# Mutating a minibinder against a PIN family toxin component

The target is a putative toxin-antitoxin system toxin component of the PIN family, from unclassified Candidatus Kentron.

Target sequence, possibly one domain of the protein: MKVVLDCNVVISAGITNGVCREVLRYVLQYAVIVTTNTIEREYIDVIRRAKFRPYADAMMALFSEVQQAAFYVEPRLSGLSLPDKDDIPYIDAAITVAADFLITGNIKHFPARQYGTVEIVSPKEFLQRMATL

Starting minibinder sequence: QTKAASDREFFREMLAIALRLHRELAPAYESGSGEGNPEFASGVRQLRSAHRVVLRFARRLGIEVDPERVRLRDDFLRAVQ

Co-folded model of the target and the binder:
């Protein structure tokens, strides 16, 4: 199983022990996380923001785990038009590798909910799907 | 059963990617034409990440993998770190 993680899923996992952390724990063990240099730069930029300073050590530790476990790809441009252009890097990465899931809290940003073989799921929907396996 | 079959499929896919990337990148490394090239550096990162995934899945599946058969040459890896 190959997955792409929205930046906000990784950020949330670093801040609180909730659904996003449970997702990350699962995919670090049982899936291949797919990422790109562009996606990684976004994580770095977000983690460095002053409002996240209280969480910086936990966020950096988790980011390091993701960085070491992830498969890095050079994305092909899909040419898709999405409501938020900032989501294009994630769907491009997912389509490039025919990922099983793009995991994001921003479901409304993906009107089709499926792009080729890539399913768009929330963190909660992902865990529900894995529990039925 | 089904999970183990899926993990074997991912292992084969990742191994094929790692071997292809190694073949494609080796000429630019050996000639020195990749130095300072962002696309070459990105390709090497992909290859290193694919190699780590291959070793992780081989260990999980109990597949014996000769590190020398799936590993890039040490001098190549050192040059692109």
């Amino acid at each position: 199983m190959k997955v792409v993680l929205d930046c906000n899923v990784v950020i949330s996992a670093g801040i609180t022990n909730g659904v996003c952390r449970e997702v990350l724990r699962y995919v670090l063990q049982y899936a291949v996380i797919v990422t790109t240099n562009t996606i990684e730069r976004e994580y770095i930029d977000v983690i460095r923001r002053a409002k996240f300073r209280p969480y910086a050590d936990a966020m950096m530790a988790l980011f390091s785990e993701v960085q070491q476990a992830a498969f890095y790809v050079e994305p092909r441009l899909s040419g898709l038009s999405l409501p938020d252009k900032d989501d294009i890097p994630y769907i491009d990465a997912a389509i490039t590798v025919a990922a099983d899931f793009l995991i994001t809290g921003n479901i409304k940003h993906f009107p089709a909910r499926q792009y080729g073989t890539v399913e768009i799921v929330s963190p909660k929907e992902f865990l529900q799907r894995m529990a039925t396996l | 059963q089904t999970k183990a079959a899926s993990d074997r499929e991912f292992f084969r896919e990742m191994l094929a990617i790692a071997l292809r990337l190694h073949r494609e990148l080796a000429p630019a490394y050996e000639s020195g034409s990749g130095e300072g090239n962002p696309e070459f550096a990105s390709g090497v990162r992909q290859l290193r990440s694919a190699h780590r995934v291959v070793l992780r899945f081989a260990r999980r599946l109990g597949i014996e993998v000769d590190p020398e058969r799936v590993r890039l040459r040490d001098d190549f890896l050192r040059a692109v770190q």

All structures here are computed, and each change in binding reflects how a prediction rates the variant's interface, not a measurement.

## Helix 1 and the target's M1, K2 and Y30

Step 1 applies K3Q, L21A and D74E to the starting design and gives a better predicted binder. On the binder's helix 1, K3 lies against the target's Y30, whereas Q3 only grazes it. Binder positions 21 and 74 have no lasting target contact before or after. The binder's S42 gains a hydrogen bond to the target's Y72, but no single mutation can be credited. All three enter the running best.

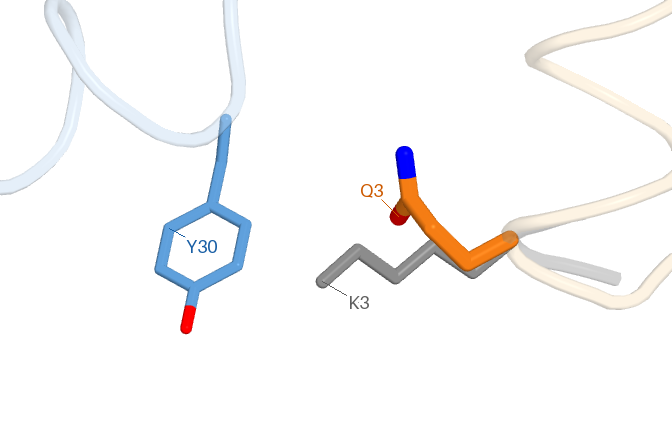
K3Q beside the target's Y30, with the old side chain in gray, the new one in orange and the target in blue. Each close-up shows one of several predicted models, with close polar atoms joined by dashes; the text counts only contacts that most of the models share.

Step 2 combines F10Q, A16E and R60E, and the result is a poorer predicted binder. The binder's F10 rests against the target's K2 and V32, its R60 donates a hydrogen bond to the backbone of target Q29, and its A16 has no regular partner. Glutamate cannot replace arginine as a donor, but the variant has no reliable placement on the target, so the cause stays open. The mutations are dropped.

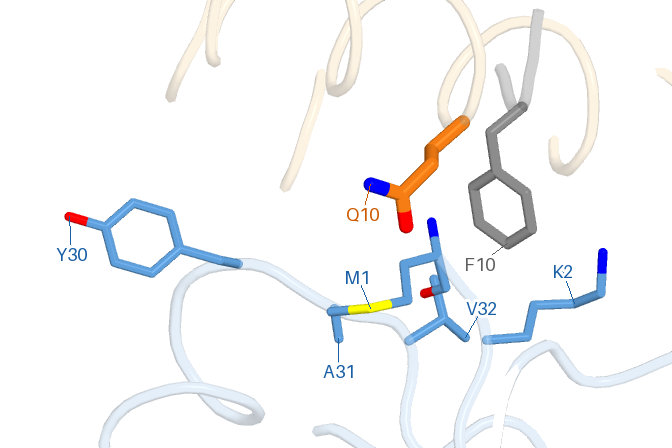
F10Q with the target's M1, K2, Y30, A31 and V32.

## Helix 2 along the target's strands

In step 3, L19E and Q46M together make a better predicted binder. Binder position 19 stays clear of the target. On helix 2, Q46 touches the target's F71 and Y72, while M46 settles against F71, and the bond from binder S42 to target Y72 disappears. A flexible, nonpolar methionine plausibly suits an aromatic neighbor, although L19E may also contribute. Both are kept.

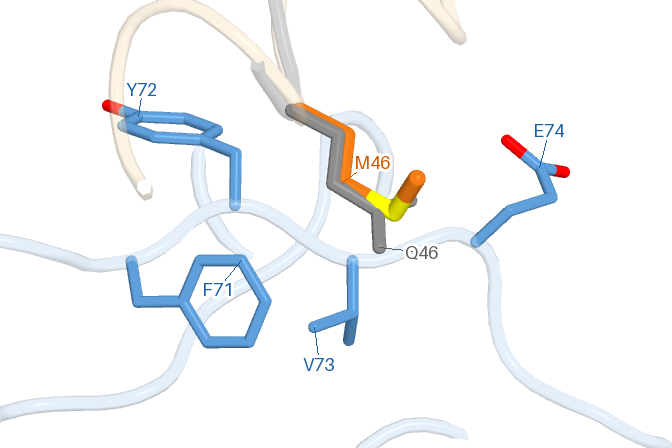
Q46M with the target's F71, Y72, V73 and E74.

Step 4 tests M46W alone, producing a much poorer predicted binder. Where methionine meets the target's F71, tryptophan leaves the complex without a dependable arrangement. Its large, rigid ring probably cannot fit a space that accepts the slimmer glutamine and methionine. M46 stays.

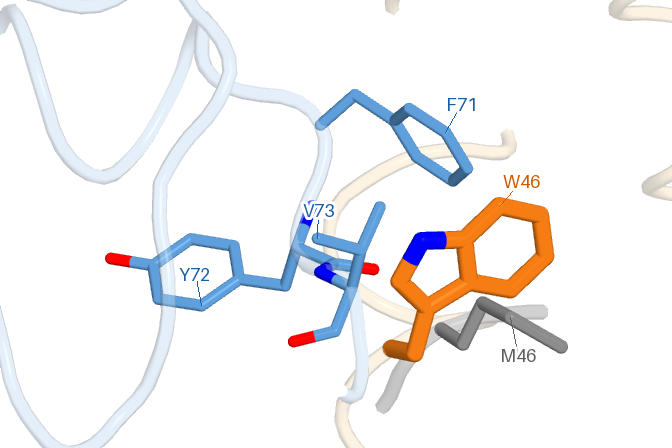
M46W near the target's F71, Y72 and V73, with the variant laid onto the earlier design's pose.

With R56K, step 5 also yields a far poorer predicted binder. The binder's R56 hydrogen-bonds to the target backbone at A31 and A69, while lysine reaches only A31. The charge is unchanged, which suggests that shape matters: arginine's broad guanidinium group can bridge separate backbone carbonyls more readily than lysine's compact tip. The running best retains R56.

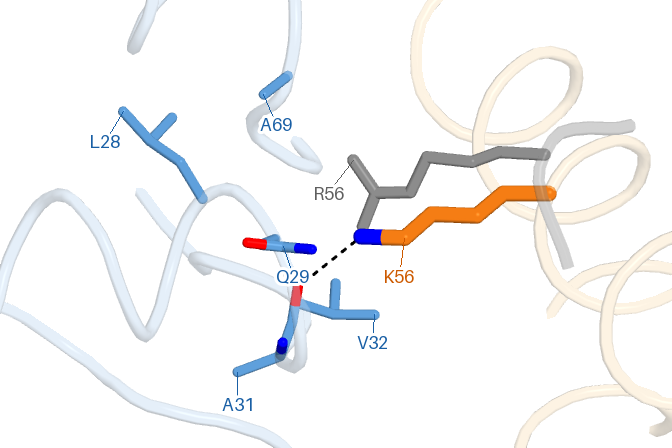
R56K with the target's L28, Q29, A31, V32 and A69.

## Positions on helices 1 and 3

Step 6 introduces F10S, and this variant is a better predicted binder. The phenylalanine's contacts with the target's K2 and V32 give way to a hydrogen bond from serine to the backbone of target M1. Elsewhere, the binder's Q3, E13 and M14 gain close contact with the target's Y30, K2 and V32, respectively. Removing the ring may let helix 1 sit more snugly. S10 is carried forward.

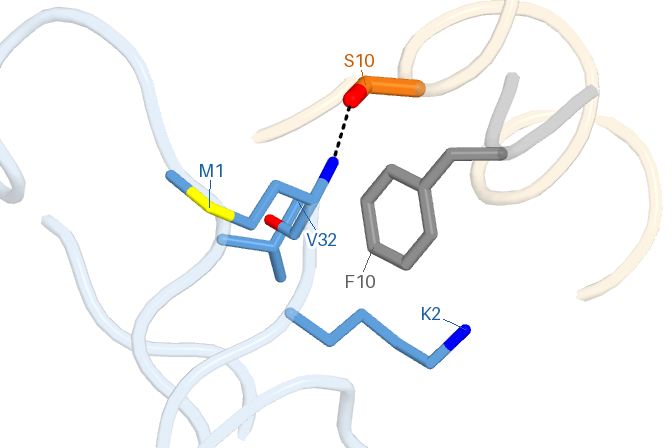
F10S with the target's M1, K2 and V32.

F11Y and L72R follow in step 7 and again give a better predicted binder. Neither binder position, on helix 1 and helix 3 respectively, holds a consistent target contact in either form, and the binder's R56 loses a hydrogen bond to the backbone of target Q29. The contacts do not explain the gain. Both mutations join the running best.

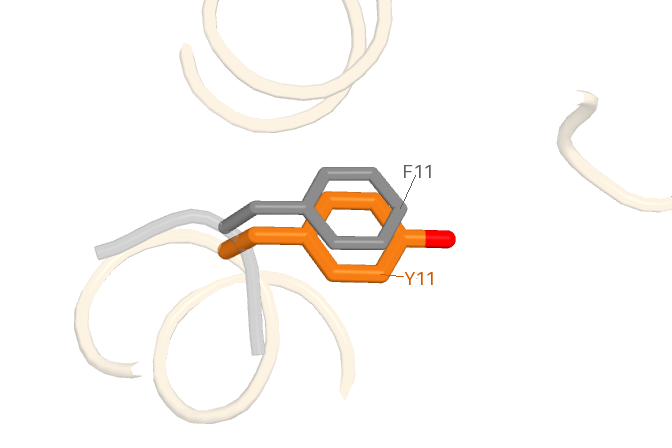
F11Y, with no target residue close enough to be drawn.

## The contact face of helix 2

Step 8 pairs M46Q with S49I, making a much poorer predicted binder. In the running best, both binder residues lie against the target's F71 and Y72, and S49 also hydrogen-bonds to the Y72 backbone. The variant cannot be placed with confidence. Because earlier designs accommodate Q46, suspicion falls on isoleucine, which adds branched bulk and has no hydroxyl, though it is not tested alone. Neither mutation is kept.

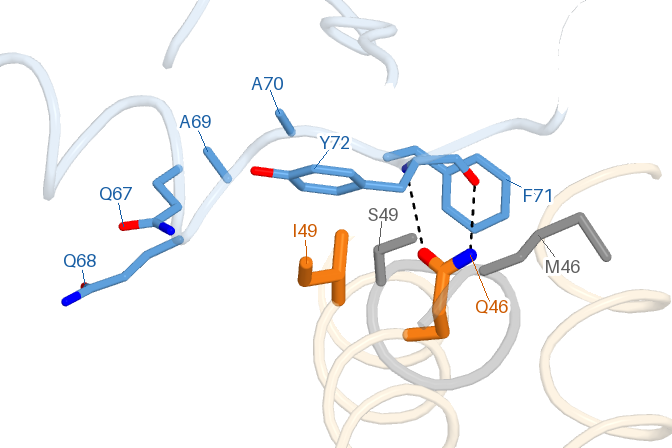
S49I and M46Q with the target's stretch from Q67 to Y72.

A far poorer predicted binder comes from step 9, which makes R45W, R52W and R56N. The binder's R45 normally forms a hydrogen bond with target N37 and a salt bridge with target E40 while leaning on target Y72. Binder R52 brushes the target's Q67 and Q68, and binder R56 bonds to the target backbone at L28 and A31. With these long, charged donors replaced, no trustworthy binding arrangement emerges, and their separate shares of the loss are unknown. The arginines remain.

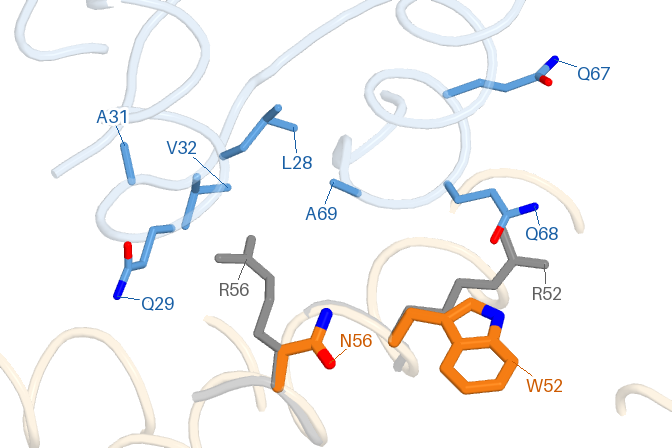
R56N and R52W near the target's L28, A31, Q67 and Q68, with the variant laid onto the earlier design's pose.

Step 10, D7Y with R56L, gives a poorer predicted binder. The binder's D7 hardly reaches the target's Y30, whereas Y7 lies against it and hydrogen-bonds to the target backbone at Q29 and Y30. Leucine at 56, however, cannot make arginine's bonds and loses touch with the target. The binder's R60 gains a backbone bond to target L28, but V53, F57 and R60 each lose packing. The losses along helix 2 appear to outweigh the new contacts, and the pair is set aside.

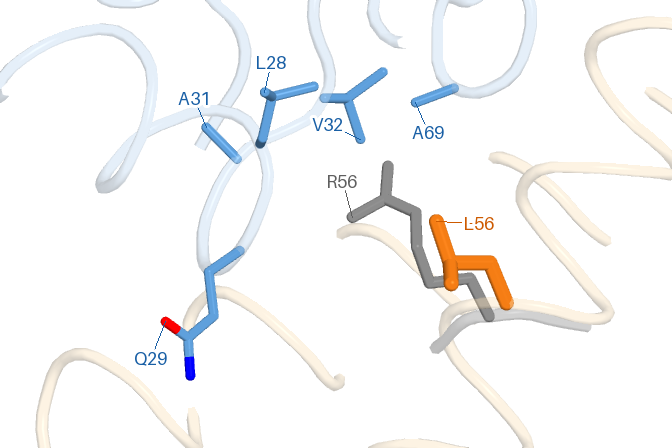
R56L with the target's L28, Q29, A31, V32 and A69.

In step 11, S6L and F57E produce a much poorer predicted binder. Binder position 6 loses its faint contact with the target's M1. The binder's F57 covers the target's A31 and V32, while E57 touches only V32 and brings a charge to this nonpolar patch, a likely penalty. Binder residues Q3, S10 and E13 also lose contacts, although S42 and V53 gain some. The running best is unchanged.

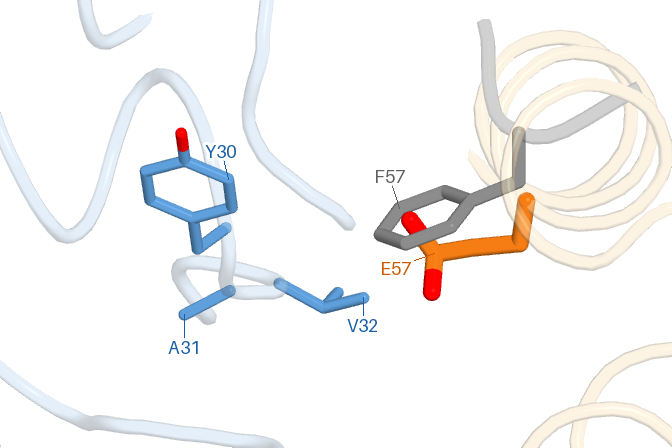
F57E with the target's Y30, A31 and V32.

Step 12 brings together D7V, R45Y and R56V, and the variant is a far poorer predicted binder. The binder's V7 rests on target Y30, and its Y45 spreads over the target's Y72, V73 and E74. Yet position 45 gives up its bonds to target N37 and E40, and V56 merely skims target Q68 in place of arginine's backbone bonds. Other contacts shift in both directions. Added packing seems a poor exchange for these polar anchors, and none of the mutations is retained.

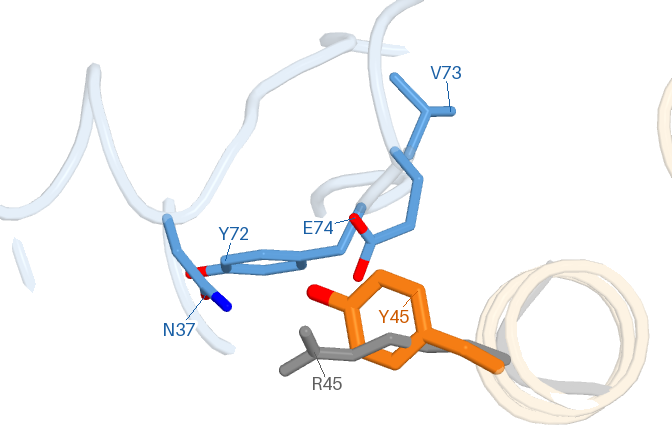
R45Y with the target's N37, Y72, V73 and E74, with the old binder laid onto the new pose.

S42R, the only mutation in step 13, leaves an essentially equivalent predicted binder. Serine's hydrogen bond to the target's E74 becomes a salt bridge, with the arginine also lying against that glutamate. The charge pairing may be offset by the cost of ordering a long side chain and displacing water. S42 stays.

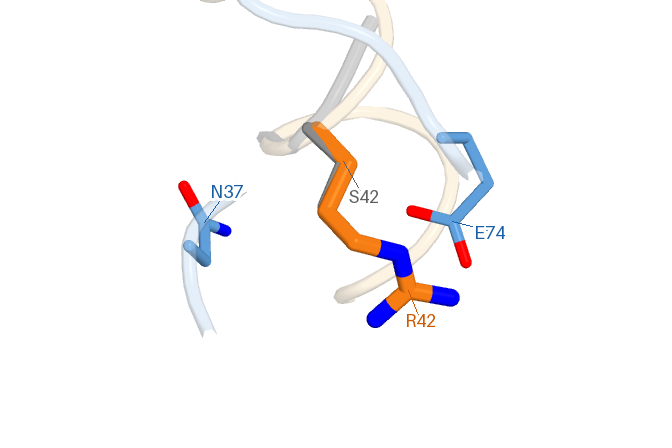
S42R with the target's N37 and E74.

Step 14 combines S6L with V53L, and the predicted binder is about as good as the running best. Leucine at 6, like serine, only grazes the target's M1. Position 53 trades the target's V32 for F71, while binder S49 loses packing with target Y72 and binder F57 with target A31. Nonpolar contact appears to be redistributed without net benefit, so neither mutation is adopted. This tolerance of S6L also points toward F57E as the main problem in step 11.

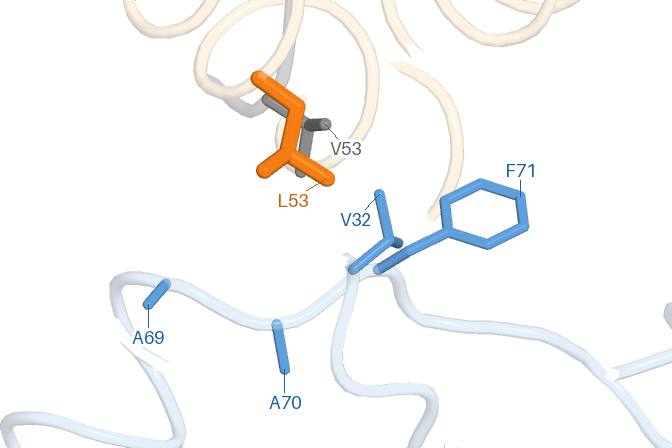
V53L with the target's V32, A69, A70 and F71.

## Around the target's K2, F71 and E40

Step 15 makes E13M and I17L, giving a poorer predicted binder. Methionine still touches the target's K2 but cannot form the salt bridge that binder E13 provides. Leucine, like isoleucine, meets the target's F71, and the binder's V53 slips off target V32. The missing charge pair is a plausible cause, though I17L is not separated from it. Both are discarded.

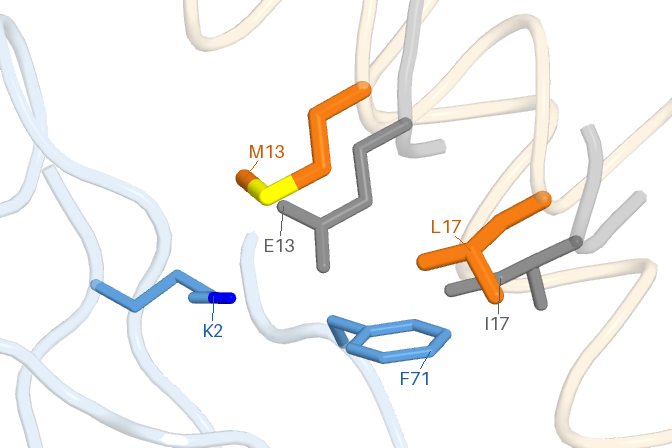
E13M and I17L with the target's K2 and F71.

The single mutation A50G in step 16 makes a much poorer predicted binder. Alanine's methyl group sits against the target's F71, which glycine scarcely touches. The binder's E13 also loses packing with target K2, and its R56 loses the backbone bond to target L28. Glycine probably leaves a gap and may loosen helix 2, since it favors helices less than alanine does. A50 is retained.

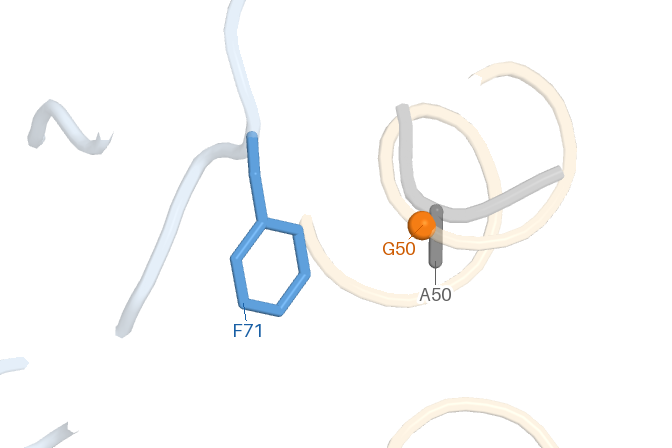
A50G beside the target's F71.

A poorer predicted binder results from step 17, E13M with F57Y. The binder moves to a different pose: M13 meets the target's I47 and R48 instead of K2, and Y57 meets target I44 instead of A31 and V32. Losing the salt bridge or adding a hydroxyl at a nonpolar patch could each disfavor the original arrangement. Neither mutation is carried forward.

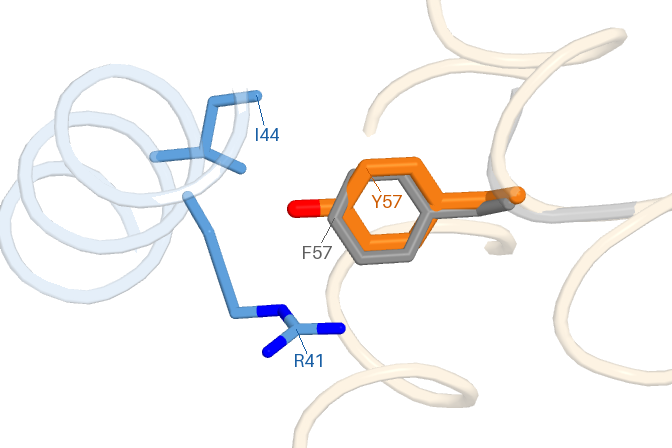
F57Y with the target's R41 and I44, with the old binder laid onto the new pose.

Step 18 tries S10N with R56E and gives a far poorer predicted binder. Asparagine preserves the hydrogen bond to the backbone of target M1 and adds contact with target V32. Glutamate at 56 cannot donate to the backbone carbonyls of target L28 and A31 and no longer engages the target, while the binder's F57 and R60 lose packing. R56E is the likelier cause, consistent with the other replacements at 56. The running best stands.

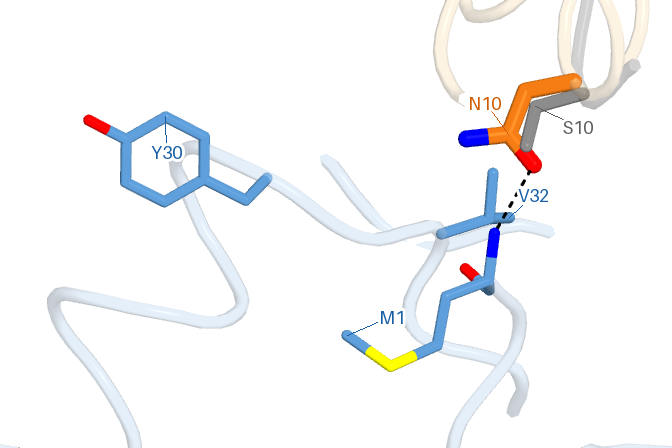
S10N with the target's M1, Y30 and V32.

In step 19, S6P and R45E make a poorer predicted binder. The binder's P6 touches target Y30 as Q3 loses that contact, and binder D7 gains a bond to the backbone of target M1. Binder E45 still bonds to target N37 and lies on target Y72, but the salt bridge to target E40 is gone. The binder's V53 and R56 lose contacts too. Repulsion between the glutamates and proline's strain on a helix could both contribute. The pair is dropped.

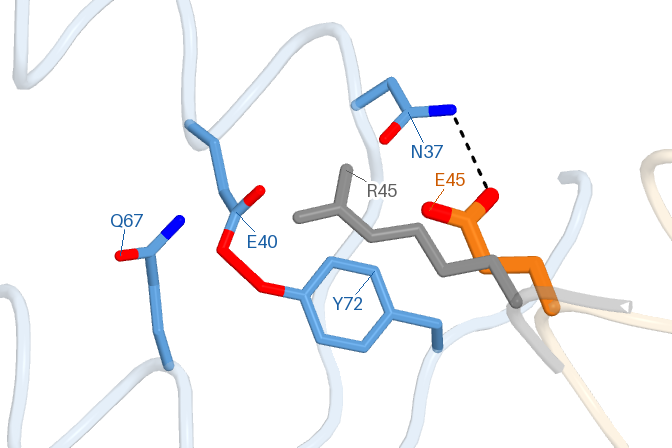
R45E with the target's N37, E40, Q67 and Y72.

## The overall best design

The design from step 7 is the overall best. It carries K3Q, F10S, F11Y, L19E, L21A, Q46M, L72R and D74E, and is a far better predicted binder than the start, with a confidently modelled interface.

Final sequence: QTQAASDRESYREMLAIAERAHRELAPAYESGSGEGNPEFASGVRMLRSAHRVVLRFARRLGIEVDPERVRRREDFLRAVQ

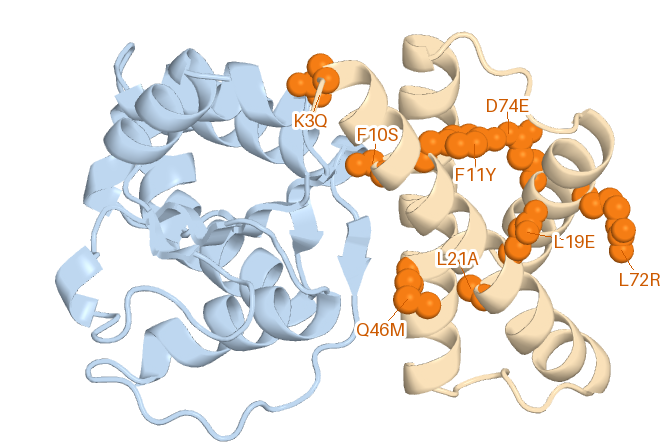
The final complex, with the target in pale blue, the binder in pale orange and side chains that differ from the start as orange spheres.

## What this target wants from a binder

The predictions favor a closely fitted nonpolar surface over the target's V32 and F71, supplied by the binder's M14, I17, M46, A50, V53 and F57. Position 46 suits a flexible chain, 50 needs alanine's methyl group, and 57 does best with phenylalanine among the residues tried. The small binder residue S49 lies within this surface, where its hydroxyl can reach the backbone of target Y72.

Around that core, the predictions favor specific polar partners. Binder position 56 calls for arginine to bond to the target backbone near A31, and even lysine falls well short. Binder R45 complements the target's N37 and E40, and binder E13 complements target K2, although both are tested only alongside other mutations. At position 10, serine bonding to the backbone of target M1 is preferred to phenylalanine. Binder Q3 and R60 flank the target's Y30, and position 42 can meet target E74 with either serine or arginine.

The predictions advise against tryptophan at 46, glycine at 50 and replacing R56. Less directly, they disfavor branched bulk at 49, a negative charge at 57, and giving up either salt bridge at 13 or 45 for extra contacts elsewhere.